User: The target is an OmpR/PhoB-type domain-containing protein from Bacillales.

Target sequence: MYLDKDCYLDVSQEVLVKRGLRIHFSRIQFRILERLAQDICRPVSSEEIIAYAWGPHSLVSKDELYVYINRIRNRLEDNPKKPKYLLSVRGYGYILFQRVKDTDLLKKH

Starting antibody Fv: VH: QVQLQESGPGLVKPSQTLSLTCSFSGFSLSDYLMGVGWIRQPSGKGLEWLAHIYYNDEKDYNPSLKSRLTISKDTSKNQVSLKITSVTAADTAVYFCARTVNPDDDFQSWGQGTLVTVSS VL: DIQMTQSTSSLSASVGDRVTITCRASQSISNDLNWYQQKPGKAVKLLIYWDDYLESGVPSRFSGSGSGTDYTLTISSLQQEDFATYFCQQDFGDPATFGQGTKLEIK

Here is the predicted structure of the unmutated complex.
Amino acid sequence: MYLDKDCYLDVSQEVLVKRGLRIHFSRIQFRILERLAQDICRPVSSEEIIAYAWGPHSLVSKDELYVYINRIRNRLEDNPKKPKYLLSVRGYGYILFQRVKDTDLLKKH
Amino acid sequence: QVQLQESGPGLVKPSQTLSLTCSFSGFSLSDYLMGVGWIRQPSGKGLEWLAHIYYNDEKDYNPSLKSRLTISKDTSKNQVSLKITSVTAADTAVYFCARTVNPDDDFQSWGQGTLVTVSS
Amino acid sequence: DIQMTQSTSSLSASVGDRVTITCRASQSISNDLNWYQQKPGKAVKLLIYWDDYLESGVPSRFSGSGSGTDYTLTISSLQQEDFATYFCQQDFGDPATFGQGTKLEIK
């Protein structure tokens, strides 16, 4: 899945390829990204993310999820202080965006 | 087609509150990811971003002006309002509103602008 | 704040010329740079976003390039309707900031 013309998420290998560099995520970080990617460009609730990443009966808090979101941003974002791909949806959860045009996606197929 | 139009008082006295309205069509601030920003241009000078309001009622302000700015929306009327308190001659400018789509602040569609002069 | 500098405030050229307009950021901005066209009495027009993507409906004679701190807008063959003021704008950091503009005048 391409997030940008030179940035793609390889779900099968659990890596980000960014500007030609392979960046690995922890299992939890990757499951968070995987859940968000299933609804790319649409918000996913904190509760749904936690249930997917840690399990449906997890006691993980939204504050702990926020720590993982920041760790993902530090690897994914060019400026983690002004994210372009992984944004917060205040009072709800998070959203993962693409910065590619449909024509760029078609060229990759 | 997306269209935006600014309206304002034209002339405002120093120390008063400047009120601006952006009326738009072709989208709604109830539509997912939509945002409206305000930008101003003093005569013969560059552009300065002022404030943003988004579909989810999140608001961002230029830190240098934040204490004087209030942005709000009326989604049912397709309107966004900006208030600037305690105006001075430095607030004389053409004021634009423009649409964005989250997460990007590329101002995709602009109004034609409205001139506001602060004069005693 | 990230300062955007357009070193040339005014530029004269003839129809058919290739024109370049430059923009420099006070820090690296990872190609998060947009270009706008402003004509008197008209709405500002987005031309280029994310450094080198052409906005829909913009003629292909417009192109963007650059990296790090240095960016250019190129008009490959200048047309009569291209006289205007051109602004760069960064979207890498908060607040979003604009260059001071370059006025392109047709001889």

Reply: Every structure and binding outcome here is a prediction, and none comes from measurement.

User: With each chain numbered sequentially, heavy and light marked H: and L: and target residues unprefixed, does L:Y53R help or hurt binding?

Reply: Neither, by prediction, so the starting design remains the incumbent. In CDR-L2, the tyrosine rests against K5 and K101 and hydrogen-bonds to D104. Arginine instead forms a salt bridge with D4 while sitting near the positive K5, so gains and losses may cancel.

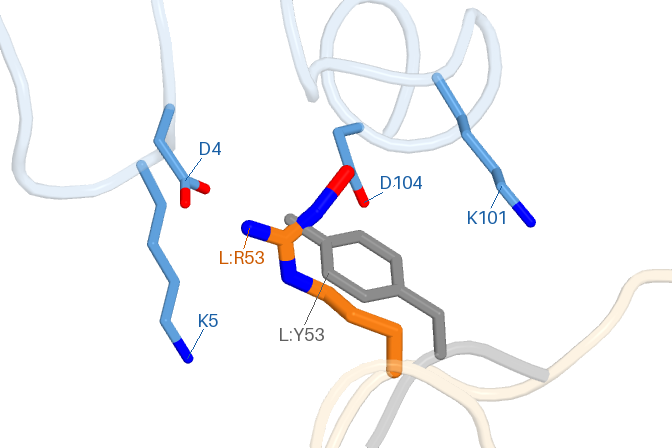
L:Y53R with target D4, K5, K101 and D104, showing the old side chain in gray, the new one in orange and target residues in blue. Here and below, any dashes link polar atoms that lie close in one sampled model; some don't hold up in repeat predictions, and the text doesn't count them.

User: Does the binder attach better after L:D94Q?

Reply: No, it is predicted to attach about as before. This CDR-L3 aspartate lies against K82 and pairs with its charge, whereas neutral glutamine only grazes it. That salt bridge seems dispensable in this setting.

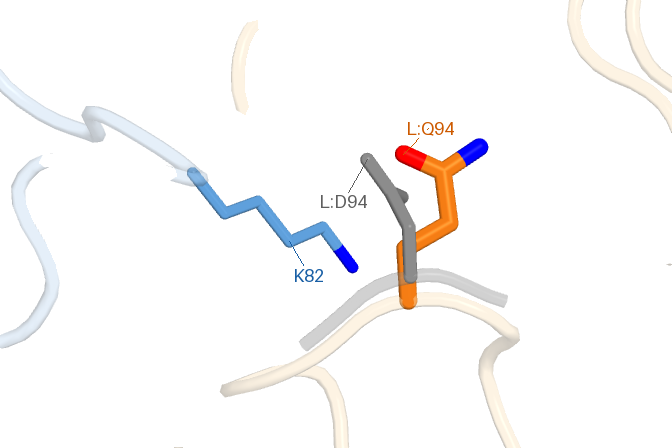
L:D94Q beside target K82.

User: Would you expect H:P103K to loosen the binder's hold?

Reply: Yes, the predicted hold is far looser. The CDR-H3 proline nestles against K84, L87 and F97, and the lysine mutant cannot be placed reliably on the target. A long, positive side chain probably suits this largely nonpolar patch poorly, and the loop may also miss proline's rigidity.

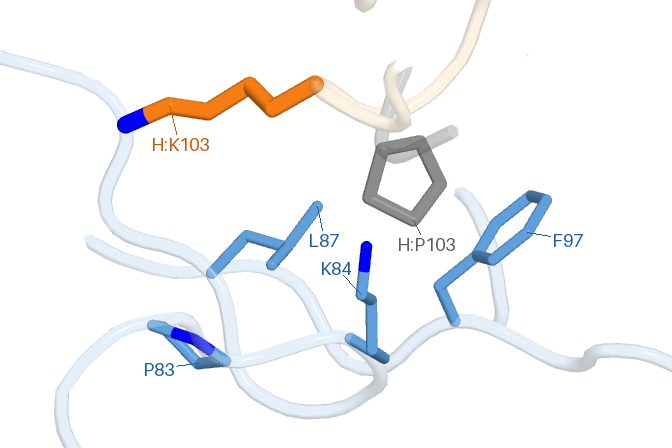
H:P103K with target P83, K84, L87 and F97.

User: Say whether L:D91G hurts or helps binding.

Reply: Neither, in the predictions. The CDR-L3 aspartate forms salt bridges with K82 and K84, plus a backbone hydrogen bond to K84. Glycine gives up the charge but bonds to both lysines through its backbone, which may compensate.

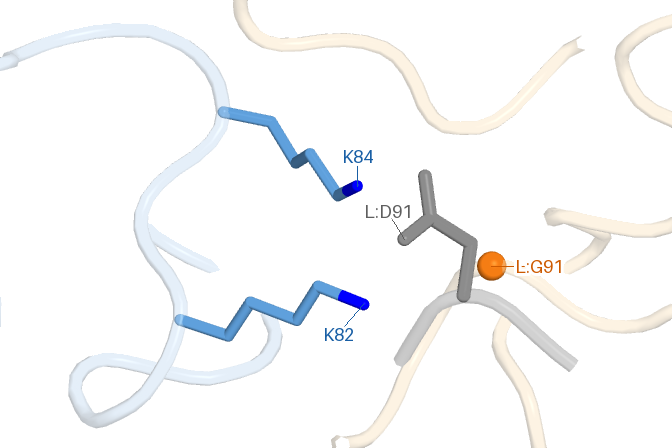
L:D91G with target K82 and K84.

User: Is attachment better with H:D57Q?

Reply: No, computed attachment is about the same. Neither residue makes a lasting target contact from this CDR-H2 position. Elsewhere, L:Y49 stops resting against K101, at no evident cost.

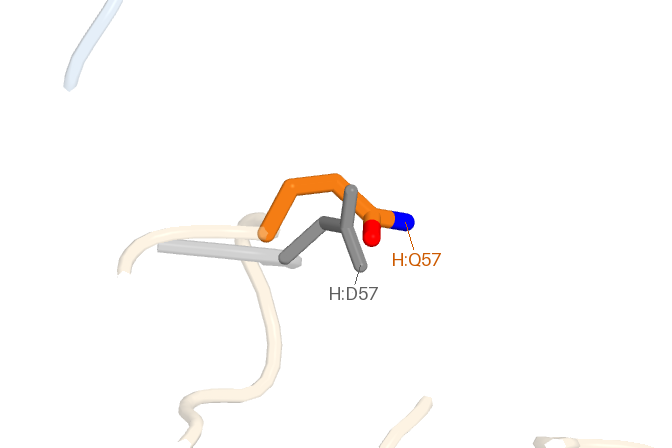
H:D57Q, with no target residue near enough to draw.

User: Would H:E58W loosen the hold?

Reply: Yes, it is predicted to loosen. The CDR-H2 glutamate forms a salt bridge with R90, while the mutant has no dependable binding arrangement. Losing the charge pair is a plausible cause, though tryptophan's bulk could also contribute.

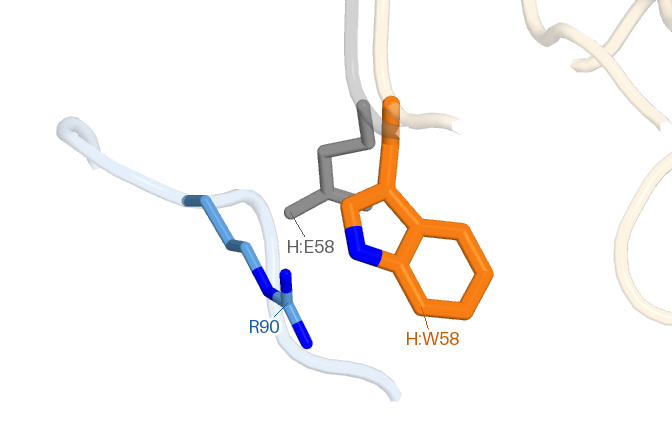
H:E58W beside target R90.

User: Does H:N56D hurt or help?

Reply: It helps predicted binding, and this mutant becomes the incumbent. The CDR-H2 asparagine has no stable target contact, but the aspartate hydrogen-bonds through its backbone to R90. Its negative charge may help draw the loop toward that arginine. The gain comes despite L:Y49 losing its packing against K101.

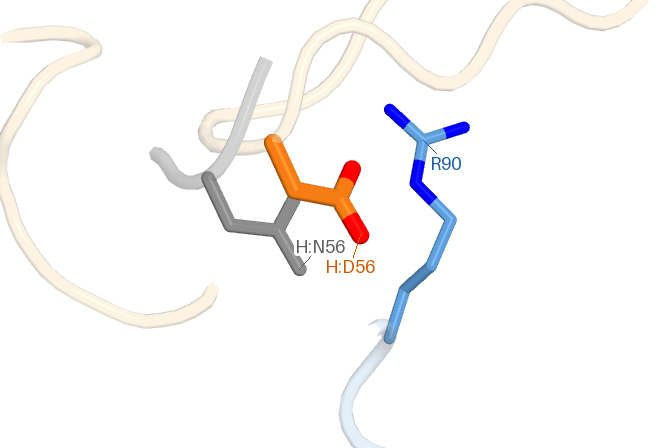
H:N56D beside target R90.

User: With H:N56D carried forward, does the binder attach better after H:R99D?

Reply: No, it is predicted to attach far less well. This CDR-H3 arginine has no persistent contact with the target, and the mutant's placement is uncertain, so contacts do not explain the loss. Reversing the charge might disturb the loop's own structure.

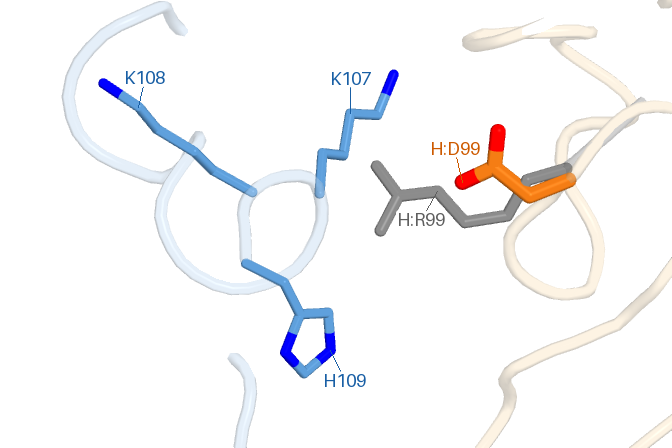
H:R99D laid onto the incumbent's pose, with target K107, K108 and H109.

User: Would you expect H:N102W to weaken the grip?

Reply: No, the modelled grip is essentially unchanged. The CDR-H3 asparagine just brushes F97, while tryptophan spreads across L87, I95 and F97. An aromatic ring suits those nonpolar residues, yet the added contact brings no clear benefit, and the substitution is not kept.

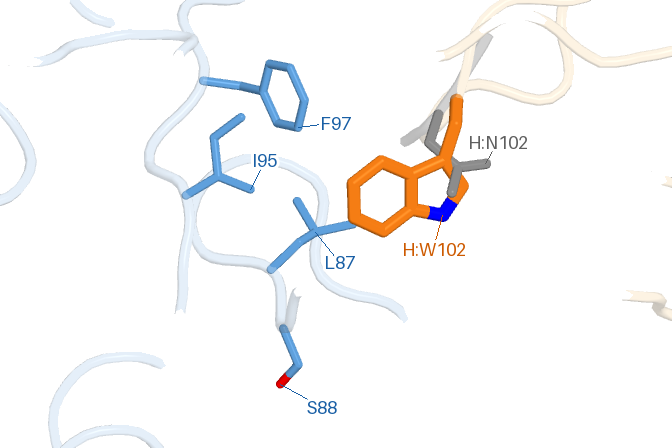
H:N102W with target L87, S88, I95 and F97.

User: Say whether H:Y32L hurts or helps.

Reply: It helps greatly in the predictions and joins H:N56D in the incumbent. In CDR-H1, tyrosine lies against P43 and I95, whereas leucine keeps P43 and meets V89 in place of I95. A smaller aliphatic side chain may fit this hydrophobic surface better, with no hydroxyl to accommodate.

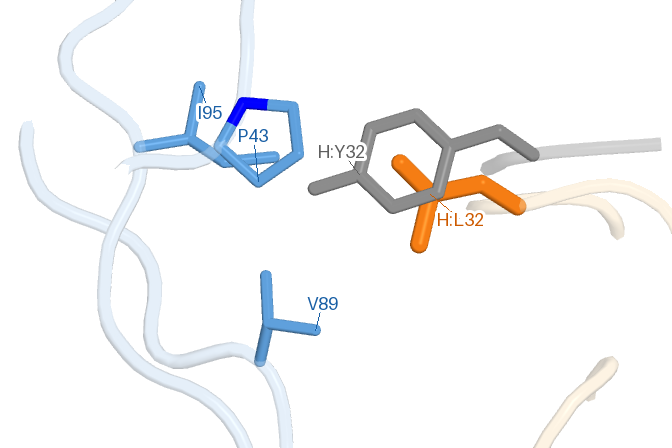
H:Y32L with target P43, V89 and I95.

User: Does adding L:A96L make the binder attach better?

Reply: No, predicted attachment stays about level. The CDR-L3 alanine makes no sustained contact, and leucine only skims K82. H:D56 gains packing against R90 and H:N102 against L87, but the H:E58 salt bridge to R90 goes, as do the L:D91 salt bridge and L:G93 backbone bond to K82. These shifts may offset each other.

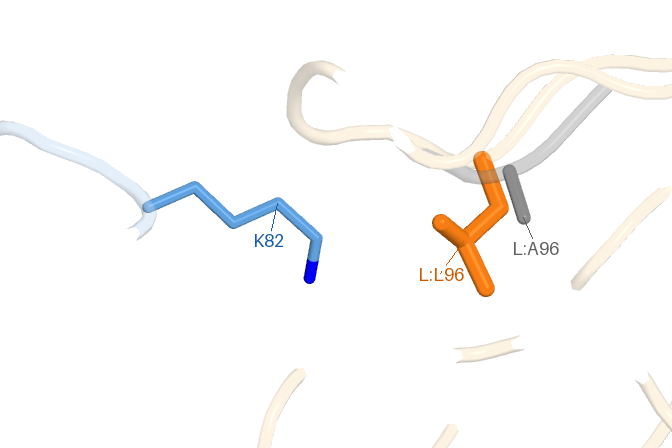
L:A96L beside target K82.

User: Would L:D94T loosen the hold?

Reply: Yes, the computed hold loosens. Threonine hardly reaches K82, giving up the aspartate's packing and salt bridge. So does glutamine, without penalty in the starting design, so that loss alone is an incomplete explanation. Here the salt bridges from H:E58 to R90 and L:D52 to K5 also disappear, although H:D56 and H:D57 gain contacts with R90. The wider rearrangement or threonine's branched shape may matter.

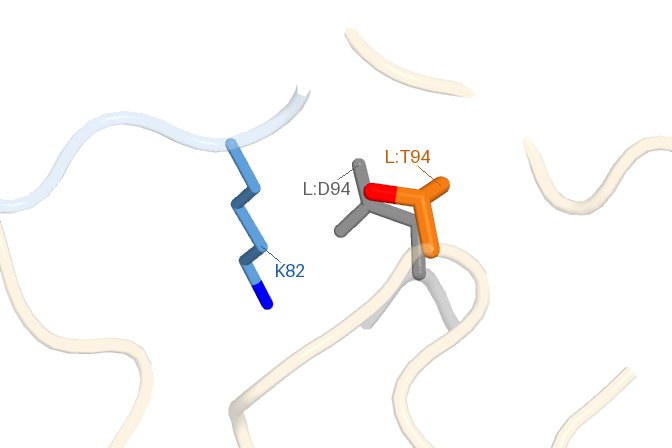
L:D94T beside target K82.

User: Does L:F92V help or hurt binding?

Reply: It hurts predicted binding severely. The CDR-L3 phenylalanine lies across D78 and N79, with a backbone hydrogen bond to N79. Valine makes only glancing contact with N79 and K82, and nearby L:D94 loses its packing and salt bridge with K82. The ring probably both covers the target loop and helps position its own.

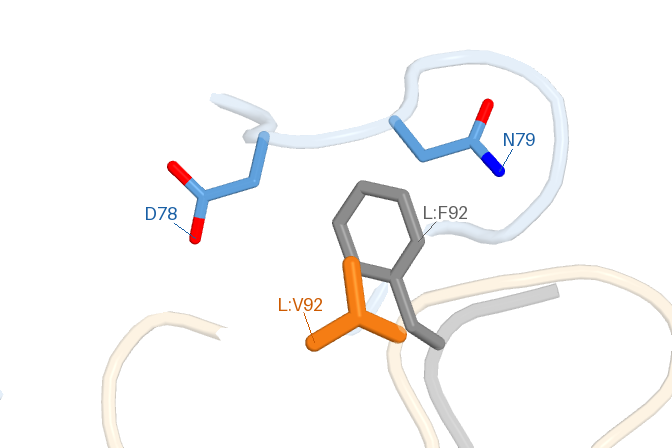
L:F92V with target D78 and N79.

User: Does the binder attach better after H:Y55F?

Reply: No, it is expected to attach less well. The CDR-H2 tyrosine scarcely meets V89, while phenylalanine settles against it, and H:D56 and H:D57 add contacts with R90. Those gains do not explain the decline, which hints at a role for the hydroxyl outside direct target contact.

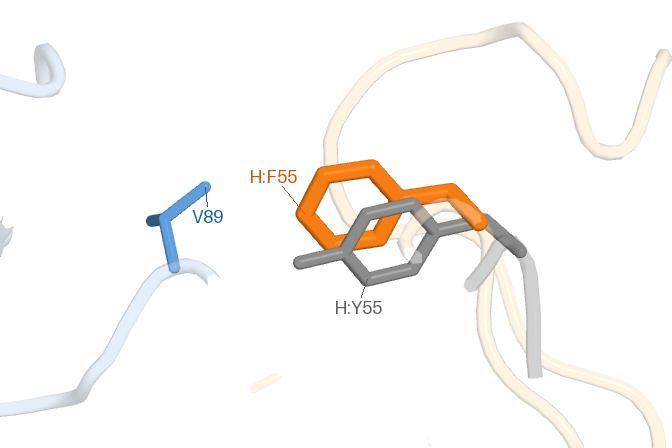
H:Y55F beside target V89.

User: Would you expect H:Q108W to loosen the grip?

Reply: Yes, the predicted grip loosens. This CDR-H3 glutamine lightly touches K107 and K108, and tryptophan presses against K107. H:V101 gains contact with L106, and H:D56 a backbone bond to R90. However, H:L33 and H:P103 both come away from F97, and H:P103 loses its backbone bond to K84. Contact with the target's tail seems a poor exchange for those.

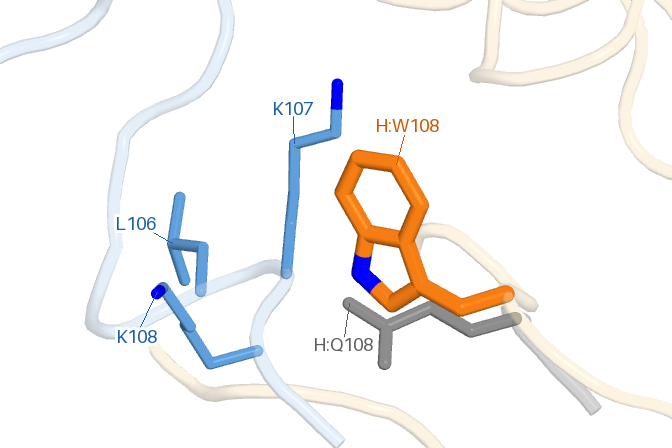
H:Q108W with target L106, K107 and K108.

User: Say whether H:D104Y helps or hurts.

Reply: Neither, as modelled. In the incumbent, this CDR-H3 aspartate forms salt bridges with target R99 and K107. Tyrosine instead leans on K84 and R99 and hydrogen-bonds to the K84 backbone. H:D106 picks up a salt bridge with R99 as L:D32 loses its own, L:W50 gains contact with D4, and H:E58 loses its pairing with R90. The exchange appears roughly even.

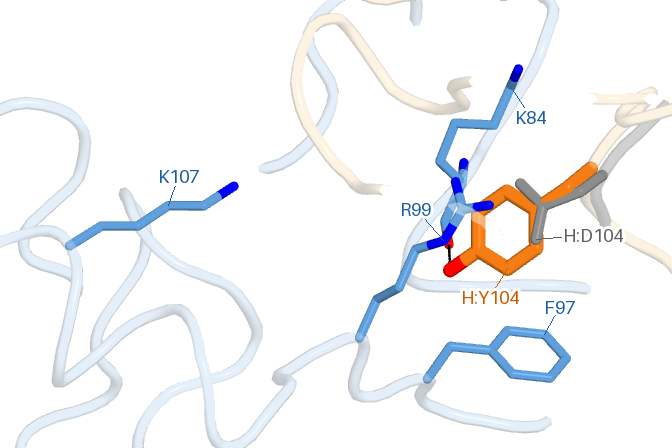
H:D104Y with target K84, F97, R99 and K107.

User: Is attachment better after H:D106Y?

Reply: Yes, predicted attachment improves, and the substitution enters the incumbent alongside H:Y32L+H:N56D. Neither residue at this CDR-H3 position touches the target consistently. Neighboring H:D105 gains packing against K82, while L:D91 loses its salt bridge to that lysine. The contacts offer no clear explanation, though an indirect effect on loop shape is possible.

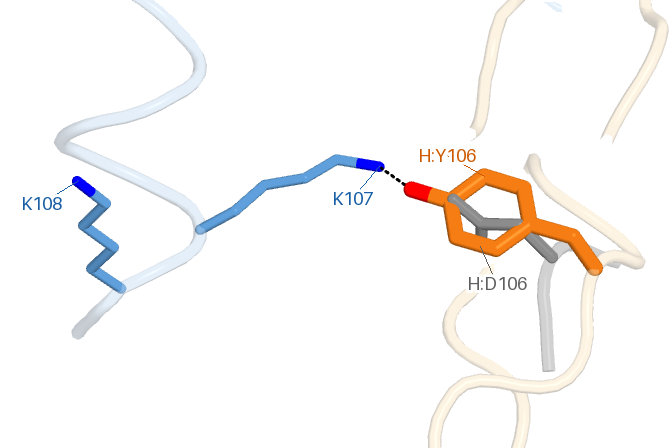
H:D106Y with target K107 and K108.

User: Would L:G93D loosen the hold?

Reply: No, the predicted hold is about the same, and the incumbent stands. The CDR-L3 glycine bonds through its backbone to K82, whereas aspartate hydrogen-bonds to N79. One polar contact apparently stands in for the other.

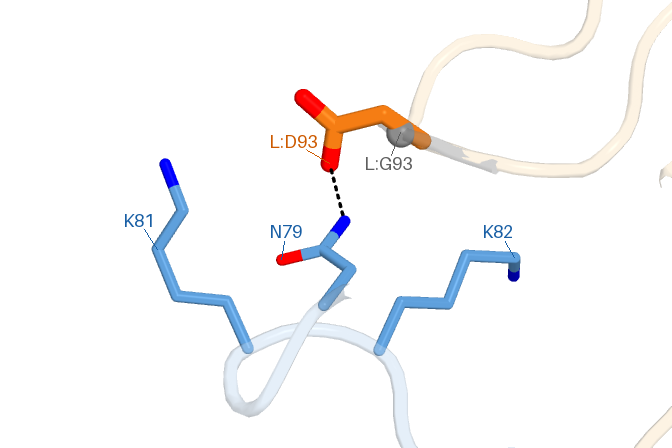
L:G93D with target N79, K81 and K82.

User: Which design ranks best overall?

Reply: The one carrying H:Y32L+H:N56D+H:D106Y. It is predicted to bind far better than the start, and its interface is modelled with confidence.

Its sequence: VH: QVQLQESGPGLVKPSQTLSLTCSFSGFSLSDLLMGVGWIRQPSGKGLEWLAHIYYDDEKDYNPSLKSRLTISKDTSKNQVSLKITSVTAADTAVYFCARTVNPDDYFQSWGQGTLVTVSS VL: DIQMTQSTSSLSASVGDRVTITCRASQSISNDLNWYQQKPGKAVKLLIYWDDYLESGVPSRFSGSGSGTDYTLTISSLQQEDFATYFCQQDFGDPATFGQGTKLEIK

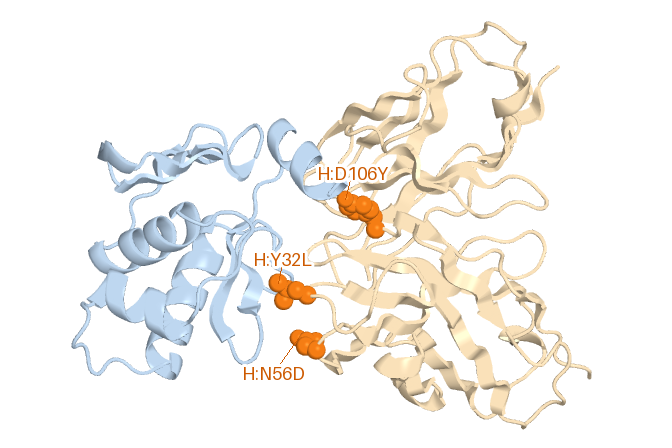
The whole final complex, with the target pale blue, the binder pale orange and the side chains of H:Y32L+H:N56D+H:D106Y as orange spheres.

User: What does this target want from a binder?

Reply: The predictions favor well-fitted nonpolar side chains on its hydrophobic surface: H:L32 against P43, H:L33 against I95 and F97, and H:P103 against K84, L87 and F97. They also favor the aromatic L:F92 over D78 and N79.

Around these, acidic residues face the target's positive charges. H:D56 and H:E58 at R90 have the clearest support. H:D105 and L:D94 pair with K82, L:D91 with K84, L:D32 with R99 and L:D52 with K5, though L:D91G and L:D94Q suggest that some of these charges can be spared individually. L:W50 and L:Y53 add aromatic packing on R99 and around K101, with arginine tolerated in place of the tyrosine. The predictions also prefer H:Y55, H:R99 and H:Y106 to the alternatives tried, despite little direct contact.

They weigh most heavily against lysine in place of H:P103, shrinking L:F92 to valine and reversing the charge of H:R99, and also against H:E58W, H:Q108W, H:Y55F and L:D94T. Extra contact alone is no assurance of better predicted binding, especially when existing packing on F97 is lost along the way.